# Point changes in a nanobody against a Geminocystaceae DUF4258 protein

The target was a DUF4258 domain-containing protein from Geminocystaceae, possibly just one domain of it.

Target sequence: MSGYFWTKHALSRINERSEIKELWVIDCIENPDKTKLEVDEAGDKIHYYKRIVDFDNRVLEVIVSANSTPPRIISLFFNRNLRNKL

Starting nanobody (numbered sequentially, not by an antibody scheme): EVQLVESGGGLVRAGGSLRLSCAASLRTSKLRIINMGWFRQDPGKEREFVAAIGWLAGYTSYPDSVKGRFTISKDNARNAVYLQMNNLKPEDTAVYYCAVNMFSLRLGSSYQYWGQGTQVTVSS

Here is the predicted structure of the unmutated complex.
């Protein structure tokens, strides 16, 4: 998982969900279809969205906190509400 | 500060090949490359996307105009990217620019640092 710090929560999600590949998570951050900034006084977060063609075109959402070096991957999941809206 | 140095441009006949190189010099280890790419520009026109490669995952992207003819590759140890251009056509004539996308909270710009450009000229 070189290049990013993965929180315990994010690691748990990828370990629980063998269908989610680490390379999909990194690619989502590196070449997203859409991004959104969540502004928060506790720390800004970037939401990255990418349609995963190899997994039934499901939309992967990855949430990254940018308040530390290296940036922290704090959550990831498939967003069912966005499948047809990207 | 990030400095990008392109090389490999020149004059080639239609149907020929060229290989462009770009090395990034990072002044600090705190900077994180997200992806690197190539763009090109004709005088008086907007820059056109040519290729990009994700820095860790390695996935590539190309527009239809170059897909199958151009291949981007990388060398992470040297902070370098390469563009292999095959079956070149006169319409590929342009100044080619290397660009790097660094991790940033700014969502309005995908590429923050650019090289000076290298001329590619494809003659009939």
């Amino acid at each position: 998982m070189s290049g990013y710090f993965w929180t315990k929560h994010a690691l748990s999600r990828i370990n629980e969900r063998s269908e989610i590949k680490e390379l999909w998570v990194i690619d989502c951050i590196e070449n997203p279809d859409k991004t959104k900034l969540e502004v928060d006084e506790a720390g800004d977060k970037i939401h990255y969205y990418k349609r995963i063609v190899d997994f039934d075109n499901r939309v992967l959402e990855v949430i990254v906190s940018a308040n530390s070096t290296p940036p922290r991957i704090i959550s990831l999941f498939f967003n069912r509400n966005l499948r047809n809206k990207l | 500060e990030v400095q990008l140095v392109e090389s490999g441009g020149g004059l080639v006949r239609a149907g020929g090949s060229l290989r462009l190189s770009c090395a990034a010099s990072l002044r600090t280890s705190k900077l994180r490359i997200i992806n690197m790419g190539w763009f090109r520009q004709d005088p008086g026109k907007e820059r056109e996307f040519v290729a990009a490669i994700g820095w860790l995952a390695g996935y590539t992207s190309y527009p239809d105009s170059v897909k199958g003819r151009f291949t981007i590759s990388k060398d992470n140890a040297r902070n370098a990217v390469y563009l292999q251009m095959n079956n070149l056509k006169p319409e590929d004539t342009a100044v080619y620019y290397c660009a790097v996308n660094m991790f940033s909270l700014r969502l309005g710009s995908s590429y923050q640092y650019w090289g000076q450009g290298t001329q590619v000229t494809v003659s009939s």

Nothing here comes from a binding measurement; every structure and every effect is a prediction.

## Y59W/L107T

In the starting binder, the first incumbent, Tyr59 in CDR2 lay against the target's Asp27, and Leu107 in CDR3 grazed the target's Thr35. The predicted effect of Y59W/L107T on affinity was detrimental.

The mutant could not be placed reliably on the target. Tryptophan may have been too bulky, or threonine too short and polar to replace leucine, but the two effects could not be separated.

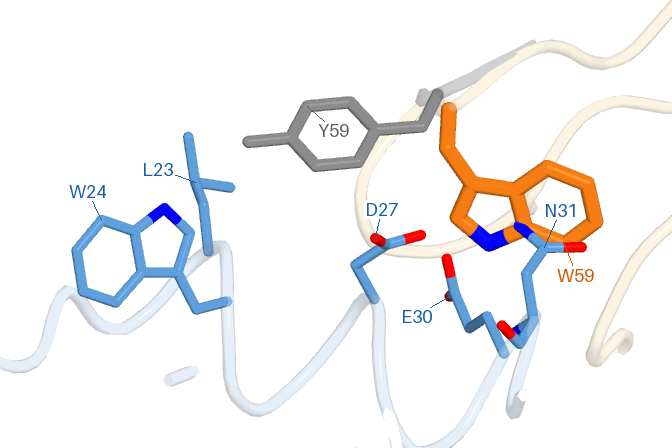
Y59W, overlaid on the incumbent's pose near target Leu23, Trp24 and Asp27, with the old side chain gray, the new one orange and target residues blue. Each close-up shows one of several predicted models, with close polar atoms joined by dashes; the text follows the consensus of the predictions, so the two can differ.

## I34F/S104Y

The binder's Ile34 in CDR1 rested on the target's Glu30, while Ser104 in CDR3 only brushed the target's Ile46. The modeled complex suggested that I34F/S104Y loosened binding relative to the incumbent.

No dependable binding geometry emerged. Both changes put an aromatic ring where a smaller side chain had been, so crowding at either site was plausible.

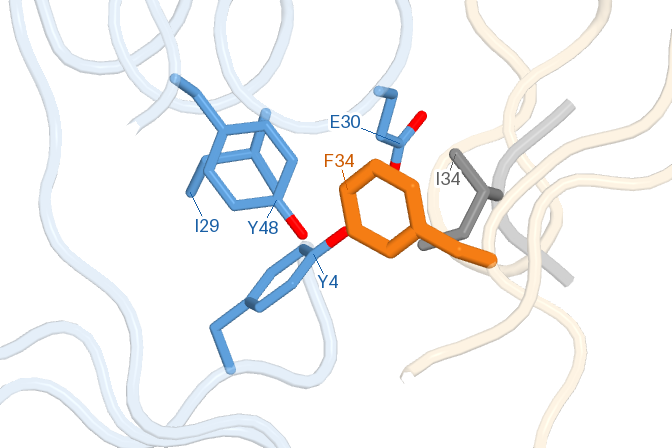
I34F beside target Tyr4, Ile29, Glu30 and Tyr48.

## F103R

Phe103 in the binder's CDR3 sat against a nonpolar patch made of the target's Ile46, Val64, Ala66 and Pro71. Next to the incumbent, the F103R mutant was predicted to bind worse.

Its position on the target was uncertain. The likely problem was trading a hydrophobic ring for a charged group, which is costly to take out of water when the surrounding side chains offer no polar partner.

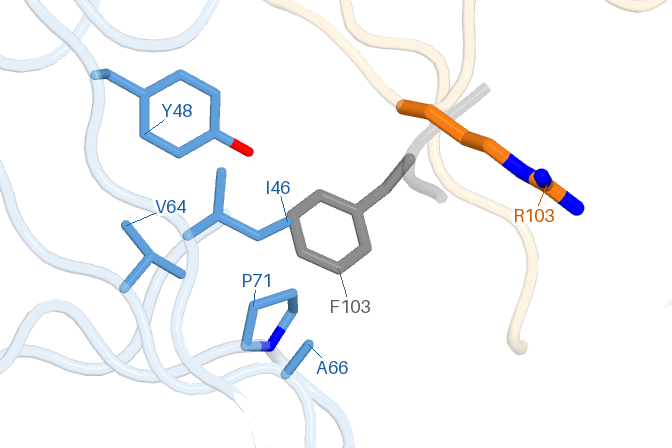
F103R, overlaid on the incumbent's pose among target Ile46, Val64, Ala66 and Pro71.

## L56I

The binder's Leu56 in CDR2 touched the target's Tyr4 and Ile26, and made a backbone hydrogen bond to its Glu30. With L56I, predicted affinity was essentially unaltered, so the incumbent stayed.

Ile56 kept the hydrogen bond and the Ile26 contact but no longer reached Tyr4. Elsewhere, the binder's Leu105 came away from the target's Ala66. These losses apparently cost little, perhaps because a similar hydrophobic side chain remained on an anchored backbone.

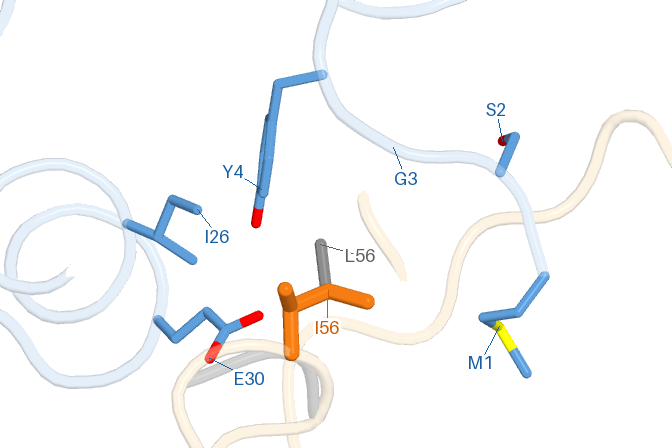
L56I near target Tyr4, Ile26 and Glu30.

## R32Q

Arg32 in the binder's CDR1 hydrogen-bonded to the backbone of the target's Gly3 and lay along its Gly3, Tyr4 and Pro71. Taken alone, the R32Q mutant was expected to bind about as tightly as the incumbent, and did not replace it.

Gln32 only skimmed Gly3 and Tyr4, and the hydrogen bond was gone. That suggested arginine had contributed little overall, possibly because pinning down and desolvating such a flexible, charged side chain offset its contacts.

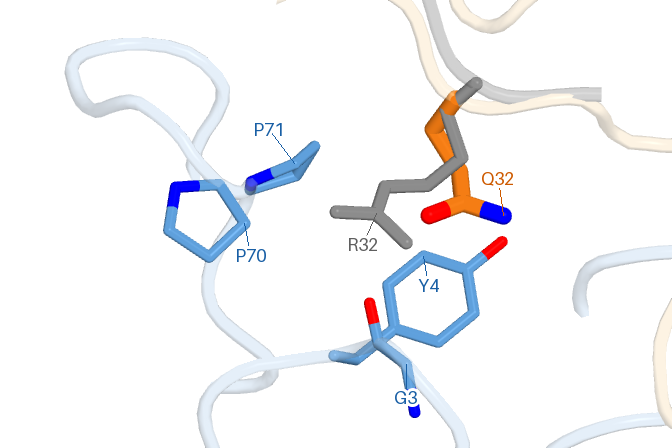
R32Q next to target Gly3, Tyr4, Pro70 and Pro71.

## R32L/I34Y

This mutant altered two of the binder's CDR1 residues: Arg32, which met the target's Gly3, Tyr4 and Pro71, and Ile34, which met its Glu30. Predicted affinity for R32L/I34Y went down.

The modeling gave no trustworthy arrangement for the complex. Since position 32 had tolerated glutamine, and both mutants with a ring at 34 had fared worse, I34Y was the likelier culprit. Neither ring was tested by itself, though.

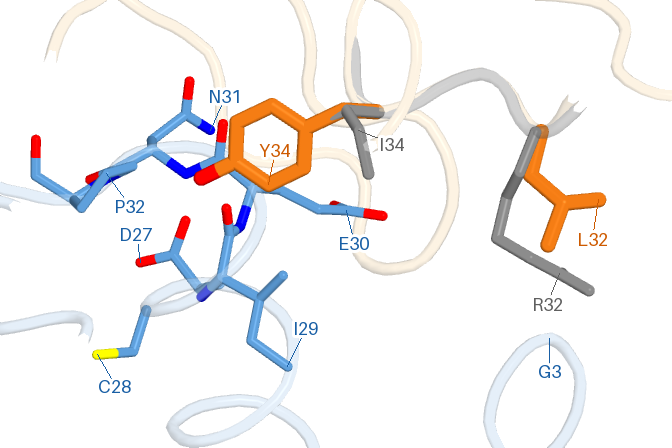
R32L/I34Y, overlaid on the incumbent's pose near target Gly3, Ile29 and Glu30.

## Y59F

Y59F removed just the hydroxyl from the binder's Tyr59, which leaned on Asp27 in a target helix. No real effect on affinity was expected, and the starting design remained the incumbent.

Phe59 still met Asp27 and also touched the target's Leu23. The hydroxyl therefore looked dispensable, and the added nonpolar contact brought no clear gain.

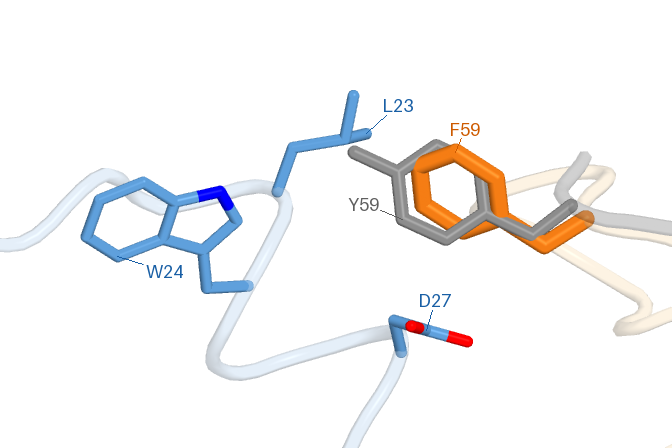
Y59F beside target Leu23, Trp24 and Asp27.

## R32F/N35S

In the binder's CDR1, Arg32 contacted the target's Gly3, Tyr4 and Pro71, and Asn35 hydrogen-bonded to the backbone of the target's Glu30. The modeled complex suggested that R32F/N35S tightened binding, and it became the incumbent.

Phe32 lay against Gly3, Tyr4 and Pro71 and added the neighboring Pro70. Ser35 made only glancing contact with Glu30, while the binder's Ile34 picked up the target's Ile29. Aromatic rings sit well against proline and tyrosine, which may have outweighed losing the hydrogen bonds of both old side chains. The smaller serine could also have let the loop settle, so the credit belonged to the pair.

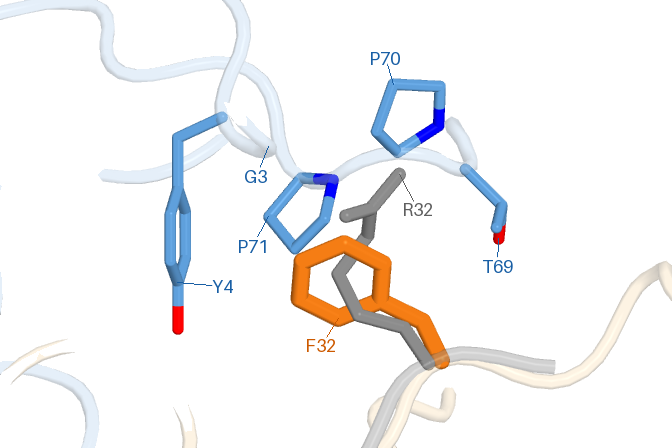
R32F among target Gly3, Tyr4, Pro70 and Pro71.

## L56Y

In the new incumbent, Leu56 touched the target's Tyr4 and retained its backbone hydrogen bond to Glu30. Next to that design, the L56Y mutant was predicted to bind better, and the change was carried forward.

Tyr56 spread across the target's Ser2, Gly3 and Tyr4 with the hydrogen bond intact, although the binder's Leu107 lost contact with the target's Thr35. A long, flat side chain probably covered this N-terminal stretch better than either leucine or isoleucine could.

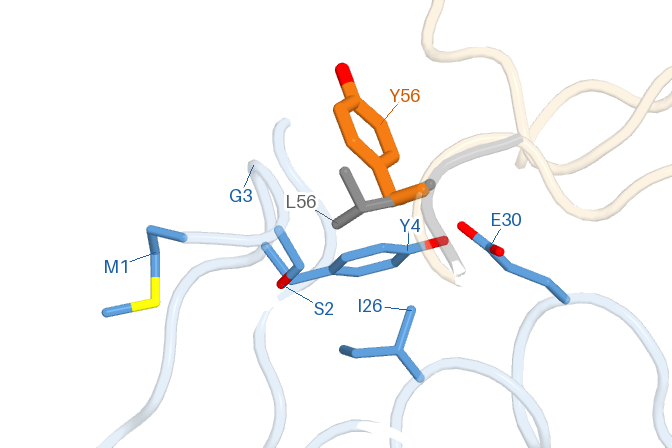
L56Y alongside target Ser2, Gly3, Tyr4 and Glu30.

## L105K

Leu105 in the binder's CDR3 rested against Ala66, in a target loop. Predicted affinity improved with L105K, making this mutant the incumbent.

Lys105 kept the Ala66 contact and formed a salt bridge with the target's Asp44, and the binder's Leu107 regained the target's Thr35. Lysine seemed to do two jobs here: its hydrocarbon stem stood in for leucine while its charged tip reached an acidic partner.

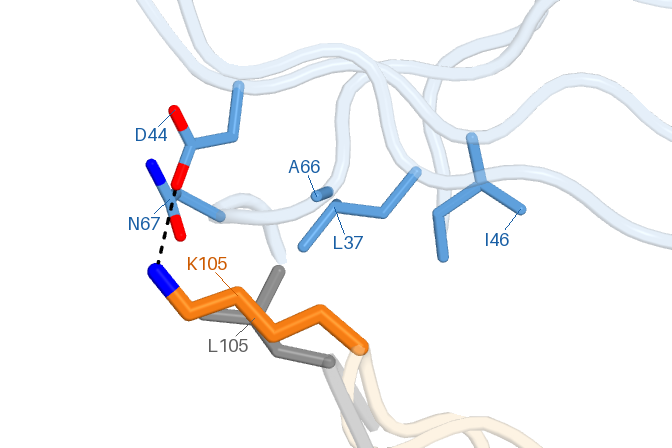
L105K near target Asp44, Ile46 and Ala66.

## G58V/L107Y

The binder's Gly58 in CDR2 just reached the target's Glu30, and Leu107 now lay along a target strand at Thr35, Lys36 and Leu37. Taken as a whole, the G58V/L107Y mutant was expected to bind far less tightly than the incumbent.

No convincing complex was obtained. Glycine allows backbone angles that valine resists, so CDR2 may have been distorted. Alternatively, tyrosine may not have fitted against the strand.

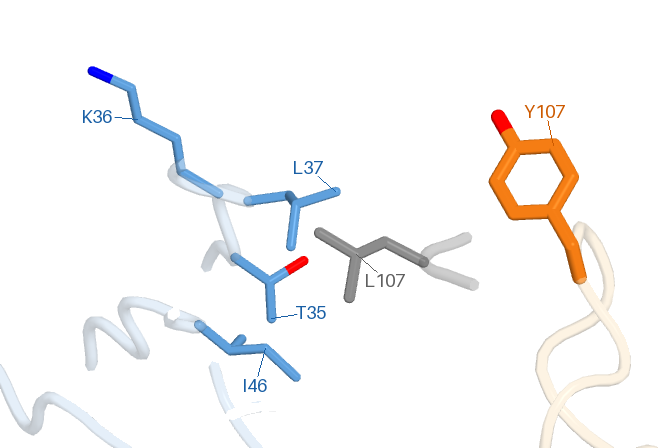
L107Y, overlaid on the incumbent's pose by target Thr35, Lys36, Leu37 and Ile46.

## S35F

The binder's Ser35 had only a marginal contact with the target's Glu30. Predicted affinity for S35F went sharply down.

The mutant had no well-defined placement. Asparagine and serine had both been accommodated here, so the ring was probably too large for the space at the base of CDR1. A light contact did not necessarily mean there was room to fill.

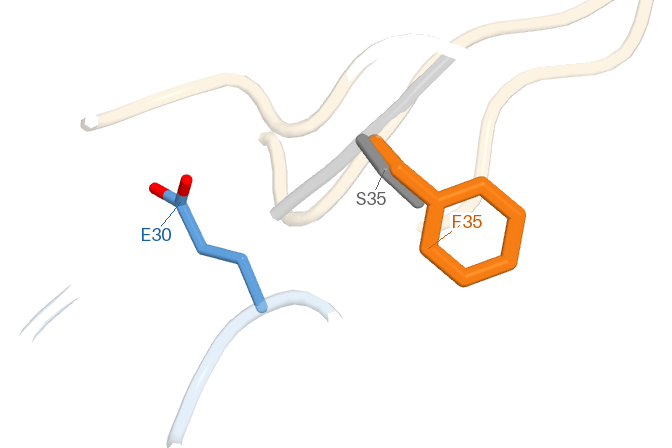
S35F, overlaid on the incumbent's pose beside target Glu30.

## F103V

The binder's Phe103 still covered the target's Ile46, Val64, Ala66 and Pro71. The predicted effect of F103V on affinity was strongly detrimental.

How this mutant would sit on the target was unresolved. Valine is nonpolar and uncharged, so hydrophobicity alone was apparently not enough. The patch seemed to need the reach and broad face of the ring as well.

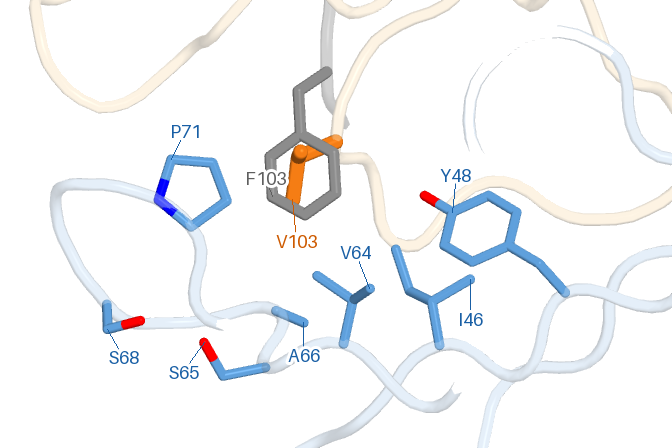
F103V among target Ile46, Val64, Ala66 and Pro71.

## Y59I

By this point the binder's Tyr59 touched both Leu23 and Asp27 on the target helix. The modeled complex suggested that Y59I tightened binding, and it took over as the incumbent.

Ile59 touched the same two residues, so the contacts did not explain the gain. A compact aliphatic group may simply have fitted beside Leu23 better than a ring. That would agree with the neutral phenylalanine and the poorer tryptophan double mutant, though both were made in the starting design.

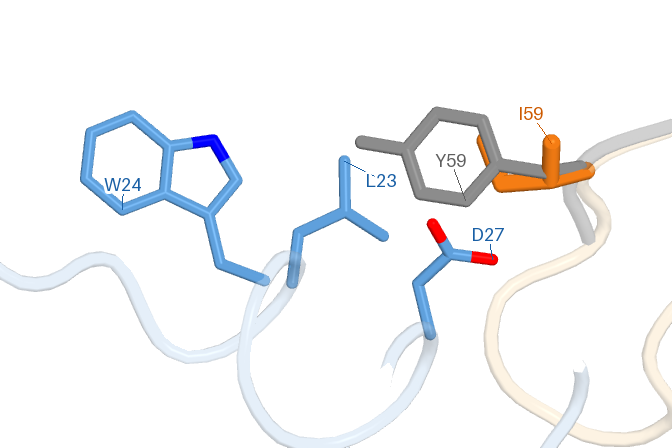
Y59I beside target Leu23, Trp24 and Asp27.

## A57I

Ala57 in the binder's CDR2 nestled against the target's Ile26 and Asp27 and made a backbone hydrogen bond to its Glu30. Next to the incumbent, the A57I mutant was predicted to bind worse.

Ile57 kept the hydrogen bond and touched the target's Leu23, Ile26 and Glu30, but lost Asp27. The binder's Ile34 also gained a contact with the target's Ile29. Despite these additions, the branched side chain may have wedged the loop out of the close fit that alanine allowed.

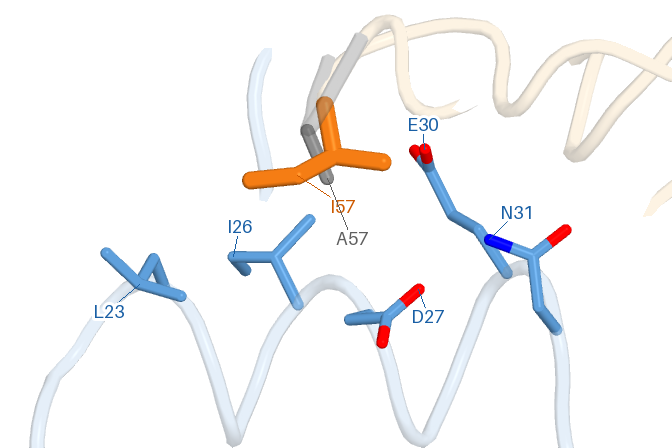
A57I against target Leu23, Ile26, Asp27 and Glu30.

## F103K

F103K put lysine in place of the binder ring that bridged the target's Ile46, Val64, Ala66 and Pro71. Predicted affinity was severely compromised.

Again the binding mode was uncertain. Unlike lysine at 105, which could reach the target's Asp44, lysine here presumably faced a nonpolar surface. Together with arginine and valine, it pointed to a need for a large, uncharged side chain.

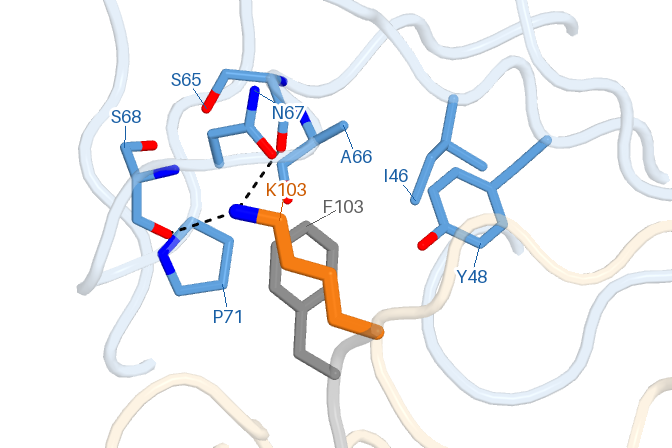
F103K near target Ile46, Tyr48, Ala66 and Pro71.

## F32R/L107P

The binder's Phe32 lay against the target's Gly3, Tyr4, Pro70 and Pro71, and Leu107 against its Thr35, Lys36, Leu37 and Ile46. Taken together, F32R/L107P was expected to leave binding much weaker than the incumbent's.

Of those partners, Arg32 kept only Pro71 and Pro107 only Leu37. The binder also lost the backbone hydrogen bond from Lys30 to the target's Thr69, and the contact between Lys105 and the target's Ala66. Proline may have bent CDR3 while arginine loosened CDR1, but their shares of the damage were unknown.

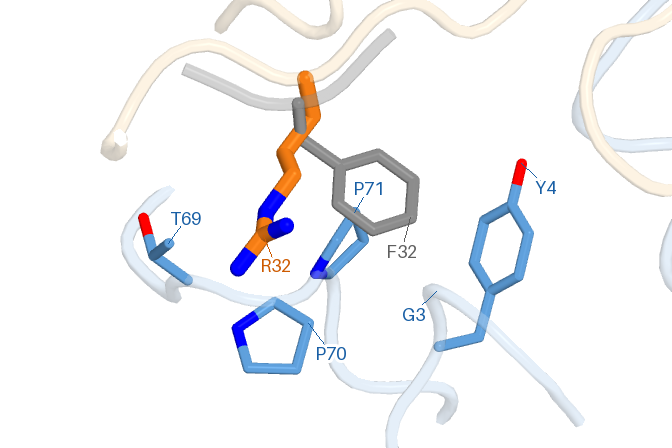
F32R among target Gly3, Tyr4, Thr69, Pro70 and Pro71.

## G54P/Y56F

In the binder's CDR2, Gly54 grazed the target's Glu30, while Tyr56 covered its Ser2, Gly3 and Tyr4 and made a backbone hydrogen bond to Glu30. Predicted affinity for G54P/Y56F fell steeply.

The mutant could not be positioned with any certainty. Proline was the stronger suspect, since it would constrain the backbone just ahead of the residues that gripped Glu30. A role for the lost tyrosine hydroxyl could not be excluded.

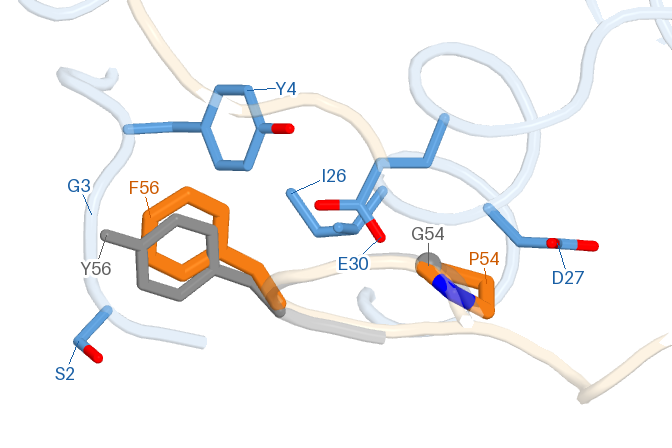
G54P/Y56F, overlaid on the incumbent's pose near target Ser2, Gly3, Tyr4 and Glu30.

## The final design

The best design overall was the Y59I mutant, which carried R32F/N35S/L56Y/Y59I/L105K. It was predicted to bind far better than the start, and its interface was modeled with confidence.

Final sequence: EVQLVESGGGLVRAGGSLRLSCAASLRTSKLFIISMGWFRQDPGKEREFVAAIGWYAGITSYPDSVKGRFTISKDNARNAVYLQMNNLKPEDTAVYYCAVNMFSKRLGSSYQYWGQGTQVTVSS

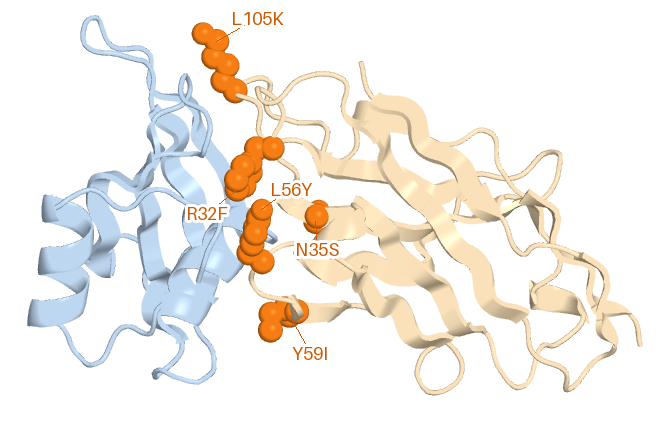
The whole final complex, with the target pale blue, the binder pale orange and the side chains that differ from the start as orange spheres.

## What this target wants from a binder

The predictions favored a CDR2 held against the target helix, with backbone hydrogen bonds from Trp55, Tyr56 and Ala57 to the target's Glu30. They preferred small alanine at binder position 57 and compact isoleucine at 59, beside the target's Leu23 and Asp27.

They also favored aromatic rings at three binder positions. Phe103 covered the target's Ile46, Val64, Ala66 and Pro71, and every replacement tried fared worse. Tyr56 covered the target's Ser2 through Tyr4, and Phe32, introduced along with Ser35, bridged its N-terminus and Pro70 and Pro71. Positive charge was favored at binder position 105, within reach of the target's Asp44. The binder's Ile34, Leu107 and Lys30 backbone completed the modeled interface.

The predictions argued against charged or small side chains at binder position 103, and against bulk at 35 or 57. Less certainly, because the evidence came from double mutants, they also discouraged rings at 34 or 104, tryptophan at 59, and replacing Gly54, Gly58 or Leu107.